Changes to a minibinder against a DUF6894 protein

The target is a DUF6894 domain-containing protein from Methylobacterium.

Target sequence: MPRYFFDIDICGNAARDPEGVVLENDEAARLAVTGVLHDVALATLPDGKPQLFVATVRSPERGPLFRTTMRLETERVGAAALIA

Starting binder sequence: SRVTRKTVRVRRGGRTYPVELTITVPEAALREEDARNPIVIATLRARFPSGREVAFPVAIPREDARLPRLSARVVGNLLEPAAGRARRRAPLQ

All structures and binding effects here are computed estimates that only experiments could confirm.

The first mutant changes binder arginine 36 to alanine, isoleucine 39 to alanine and alanine 86 to proline, and its engagement with the target likely intensifies. Ala36 gains contact with target Asn13, Ala39 largely withdraws from target Ile8, Ile10 and Ala15, and Pro86 makes no lasting contact. Binder Asn37 trades a hydrogen bond to the backbone of target Ala14 for one to Ile8, and binder Asp34 reaches target Ala15 and Arg16. Smaller side chains may let the loop settle differently, though no change is isolated. All three carry forward.

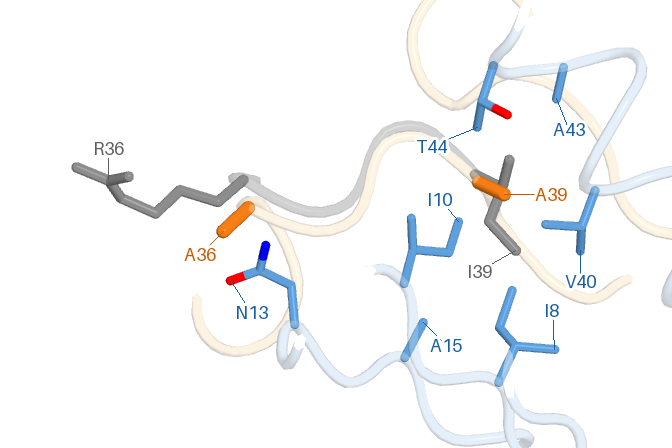
Isoleucine 39 to alanine and arginine 36 to alanine near target Ile8, Ile10, Asn13 and Ala15, with old side chains gray, new ones orange and target residues blue. In every panel, a dashed line is a polar contact in that particular model; the description keeps to bonds found in a majority of the models.

Changing asparagine 37 to glutamine and arginine 85 to leucine is predicted to weaken binding greatly relative to the best design so far. Binder Asn37 hydrogen-bonds to the target backbone at Ile8 and Asn13. Glutamine, one carbon longer, loses both bonds, and binder Asp34 and Ala36 lose their contacts. Binder position 85 has no steady partner either way, but may still share the blame.

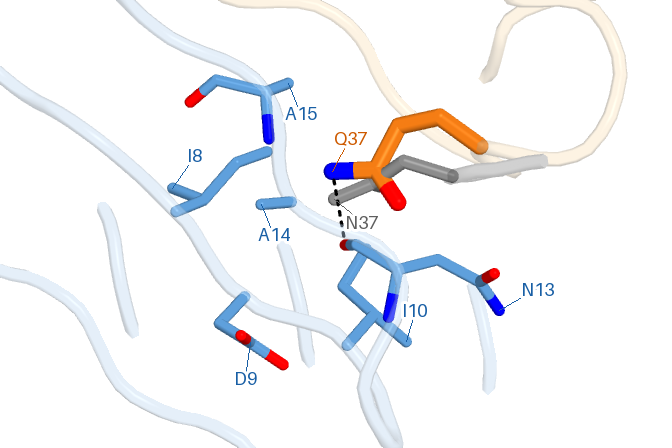
Asparagine 37 to glutamine near target Ile8, Asn13 and Ala14.

Introducing asparagine 37 to glutamine, alanine 55 to proline and arginine 85 to leucine into the binder lowers its predicted affinity. Gln37 bonds to the backbone of target Ala14, Pro55 rests against target Val21, and Leu85 meets target His38. These gains apparently fail to offset the lost backbone bonds from binder Asn37 and Asp34.

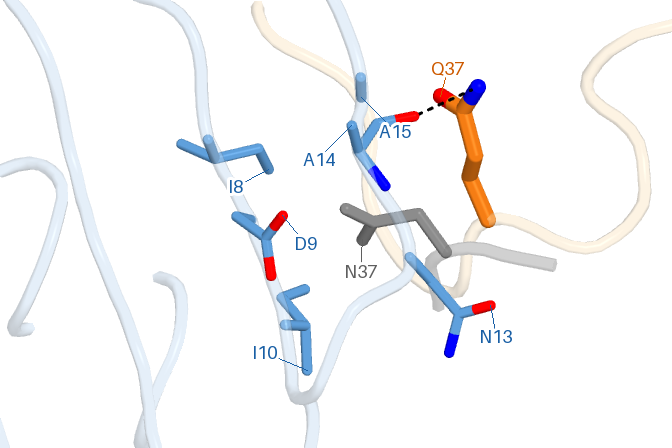
Asparagine 37 to glutamine beside target Asn13, Ala14 and Ala15.

Calculations indicate that proline 26 to glutamine with asparagine 77 to phenylalanine disfavors complex formation. Gln26 stays against target Pro18 and Glu19 and adds a hydrogen bond to the latter, while Phe77 gives up asparagine's contact with target Leu42. The binder shifts, and its Asp34 and Ala36 disengage, which may outweigh several new polar contacts to target Glu19.

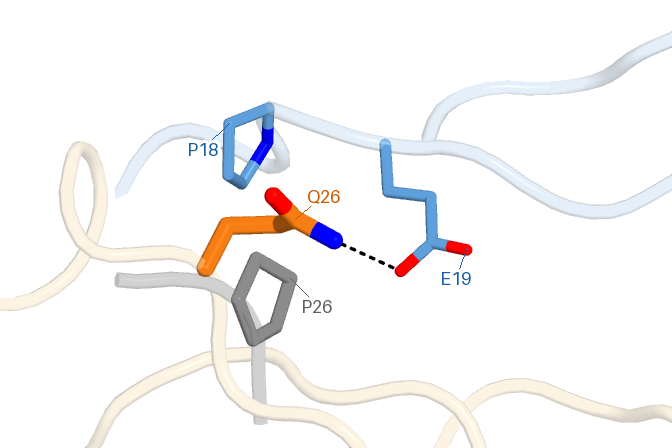
Proline 26 to glutamine beside target Pro18 and Glu19.

If the binder is given alanine 29 to serine, arginine 31 to glutamate and asparagine 37 to histidine, it will likely bind much worse. Ser29 only grazes target Pro18, Glu31 loses a faint contact with target Arg16, and the binder moves. His37 touches target Ala14 and Ala15 without asparagine's backbone bonds, perhaps because a ring cannot reproduce the amide's geometry.

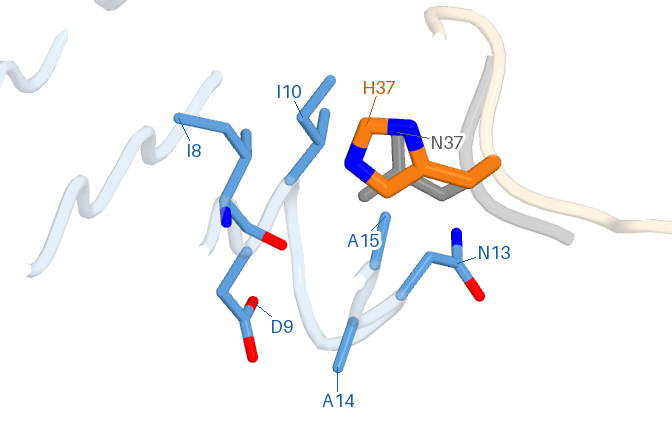
Asparagine 37 to histidine near target Ile8, Ala14 and Ala15.

Against the target, combining glycine 14 to serine, asparagine 37 to glutamine and arginine 69 to lysine makes for a much worse predicted binder. Gln37 now merely brushes target Ala14, and binder Ala29 and Asp34 lose their contacts. Binder positions 14 and 69 have no steady target partners, so any effect of theirs is probably indirect.

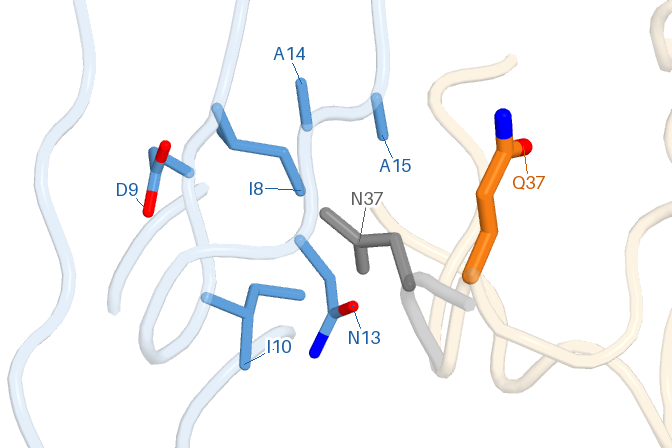
Asparagine 37 to glutamine near target Ile10, Asn13 and Ala14.

With proline 38 to methionine and proline 57 to alanine, engagement likely fades sharply. Binder Pro38 lies against target Ile10 and Thr44, while binder Pro57 covers the hydrophobic target patch of Phe6, Val21, Ala32 and Val36. The mutant cannot be placed reliably, suggesting that at least one ring matters for its fit or rigidity.

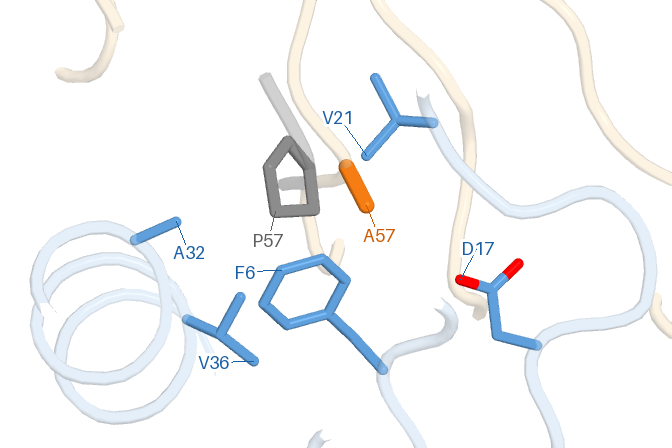
Proline 57 to alanine, overlaid on the earlier design's pose, near target Phe6, Val21, Ala32 and Val36.

Changing alanine 59 to glycine and arginine 88 to alanine greatly weakens modelled binding. Gly59 keeps the backbone hydrogen bond to target Asp39 but loses alanine's packing against it. Binder position 88 has no steady contact before or after. The missing methyl group, or a more flexible strand, may explain the drop.

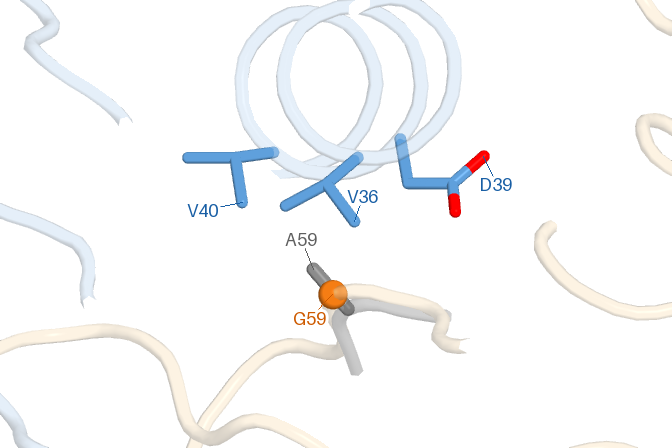
Alanine 59 to glycine near target Val36, Asp39 and Val40.

Introducing asparagine 37 to arginine and valine 58 to lysine sharply lowers predicted affinity. No dependable arrangement emerges, so the new contacts are unknown. Arginine may be too long for the site where Asn37 meets the target backbone. Val58 scarcely reaches target Asp39, but replacing it could unsettle the binder's strand.

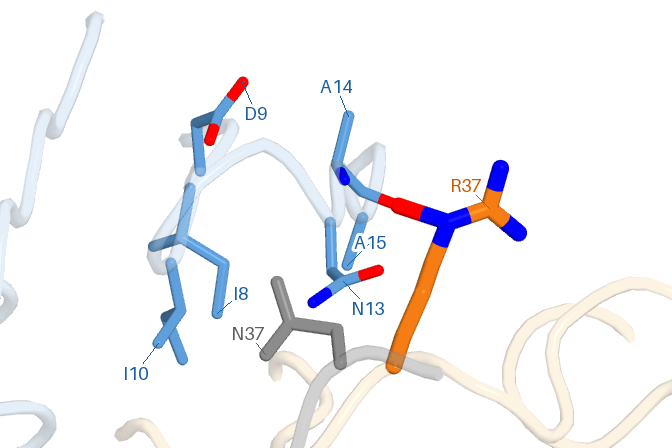
Asparagine 37 to arginine near target Ile8, Asp9 and Asn13.

Calculations indicate that asparagine 37 to glutamine with proline 81 to isoleucine favors complex formation. Gln37 bonds to the target backbone at Ala14 instead of Ile8 and Asn13, and Ile81 loses proline's slight contact with target His38. Binder Ala29 and Asp34 disengage, but its Ser1 bonds to target Glu19, its Pro86 meets target Asp39, and its Arg88 bonds to the backbone of target Gly35. Since Gln37 has also appeared in poorer mutants, removing a strand proline may be what helps, though that change is not tested alone. Both carry forward into the best design so far.

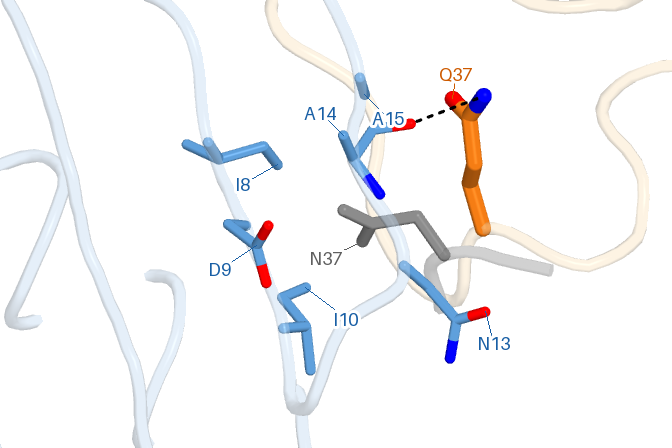
Asparagine 37 to glutamine beside target Ile8, Ala14 and Ala15.

If this binder is given alanine 36 to glutamine and proline 57 to phenylalanine, it will likely bind much worse. Ala36 only skims target Asn13, whereas Pro57 sits on the target's hydrophobic patch. The mutant has no trustworthy placement, so crowding by phenylalanine is only a possibility.

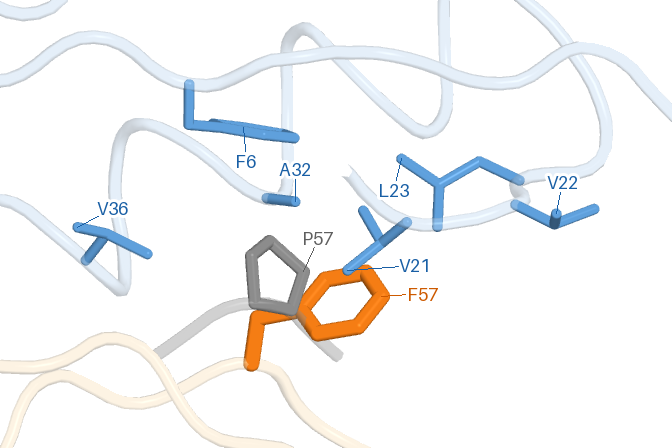
Proline 57 to phenylalanine near target Phe6, Val21, Ala32 and Val36.

Combining proline 26 to leucine, valine 58 to threonine and arginine 85 to lysine makes for a much worse predicted binder. Leu26 keeps target Pro18 but loses Glu19, Thr58 gains a hydrogen bond to target Asp39, and Lys85 loses a light touch on target Leu42. The binder shifts and sheds the recently gained contacts of its Ser1, Pro86 and Arg88, which may cost more than the new bond returns.

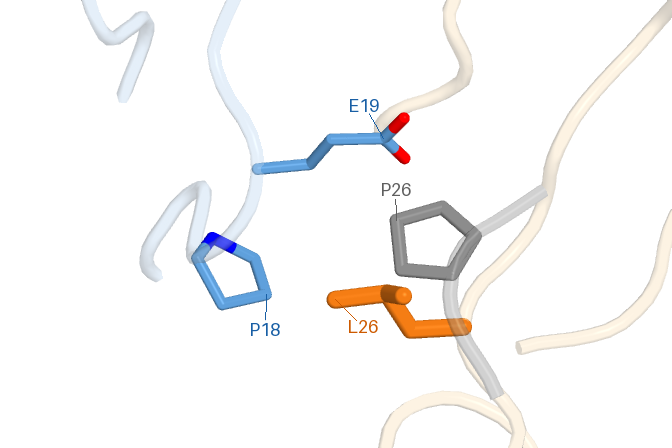
Proline 26 to leucine beside target Pro18 and Glu19.

With serine 1 to tyrosine and threonine 43 to phenylalanine, engagement likely fades greatly. Tyr1 leans on target Glu19 without serine's hydrogen bond. Phe43 extends beyond target Val21 to Asp17, Glu19 and Gly20. The wider contact may be costly because aromatic rings can shield acidic groups from water without replacing their hydrogen bonds.

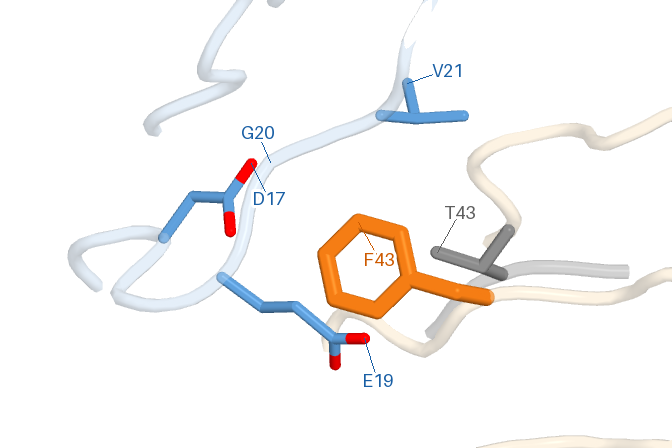
Threonine 43 to phenylalanine near target Asp17, Glu19, Gly20 and Val21.

Changing alanine 28 to leucine and arginine 88 to tyrosine is expected to weaken binding greatly. Leu28 makes fuller contact with target Pro18. Tyr88 hydrogen-bonds to target Asp39, but gives up arginine's salt bridge to it and the bond to the backbone of target Gly35. Losing that charged anchor is a plausible cause.

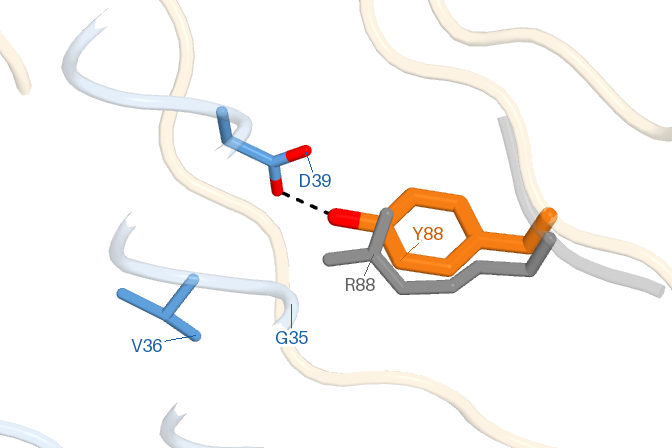
Arginine 88 to tyrosine near target Gly35, Val36 and Asp39.

Introducing isoleucine 41 to leucine and alanine 55 to leucine keeps predicted affinity about the same. Leu41 retains target Phe6, Ile8 and Asp17, and Leu55 sits more firmly against target Val21, while binder Gln37 loses its backbone bond to target Ala14. These aliphatic replacements seem tolerated, but neither carries forward.

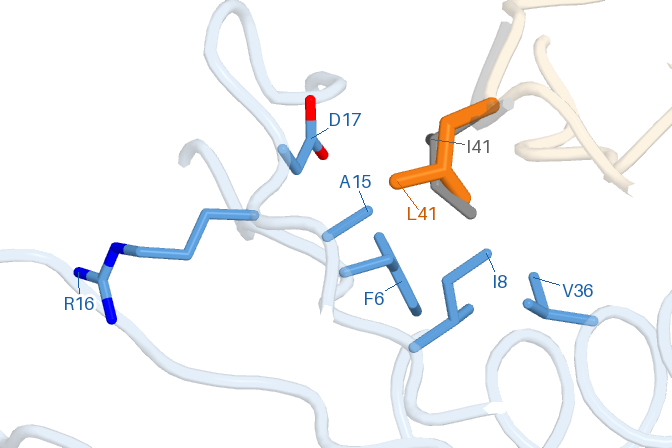
Isoleucine 41 to leucine near target Phe6, Ile8 and Asp17.

Calculations indicate that proline 57 to tyrosine with proline 61 to glycine strongly disfavors complex formation. The changes remove the rings that meet the target's hydrophobic patch and its Ala43, and leave the binder's position uncertain. Tyrosine may fit poorly, and glycine may loosen the strand.

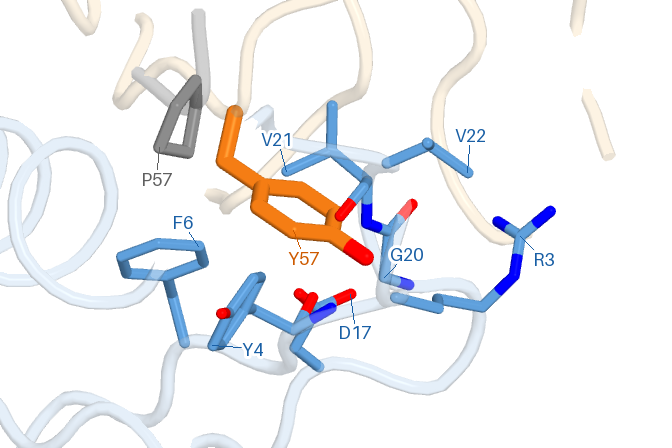
Proline 57 to tyrosine, overlaid on the earlier design's pose, near target Tyr4, Phe6 and Val21.

The best design overall carries arginine 36 to alanine, asparagine 37 to glutamine, isoleucine 39 to alanine, proline 81 to isoleucine and alanine 86 to proline. It is predicted to bind far better than the start, with a confidently modelled interface.

Final binder sequence: SRVTRKTVRVRRGGRTYPVELTITVPEAALREEDAAQPAVIATLRARFPSGREVAFPVAIPREDARLPRLSARVVGNLLEIAAGRPRRRAPLQ

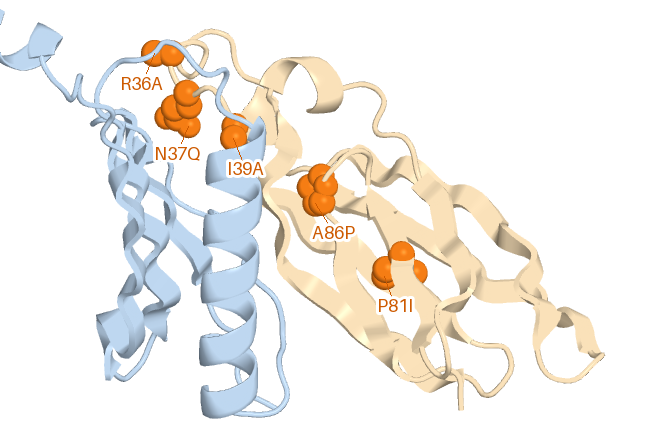
The final complex, with the target pale blue, the binder pale orange and side chains that differ from the start as orange spheres.

The predictions favor a binder with compact side chains on the target's nonpolar surfaces: Pro57 on target Phe6, Val21, Ala32 and Val36, isoleucine or leucine at 41 on target Phe6 and Ile8, and Thr43 on target Val21. Binder Pro26, Pro38 and Pro61 meet target Pro18, Ile10 and Ala43, respectively.

Around these, they favor polar anchors: binder Ser1 to target Glu19, the backbone of binder Ala59 to target Asp39, and positively charged binder Arg88 to target Asp39 and Gly35. An amide at binder position 37 can bond to the target backbone, although glutamine comes out ahead only alongside binder Ile81.

The predictions argue against replacing binder Pro26 or Pro57, placing aromatics at binder positions 1, 43 or 88, and putting glycine at 59 or 61. Each caution rests on mutants with several changes, so the individual costs remain uncertain.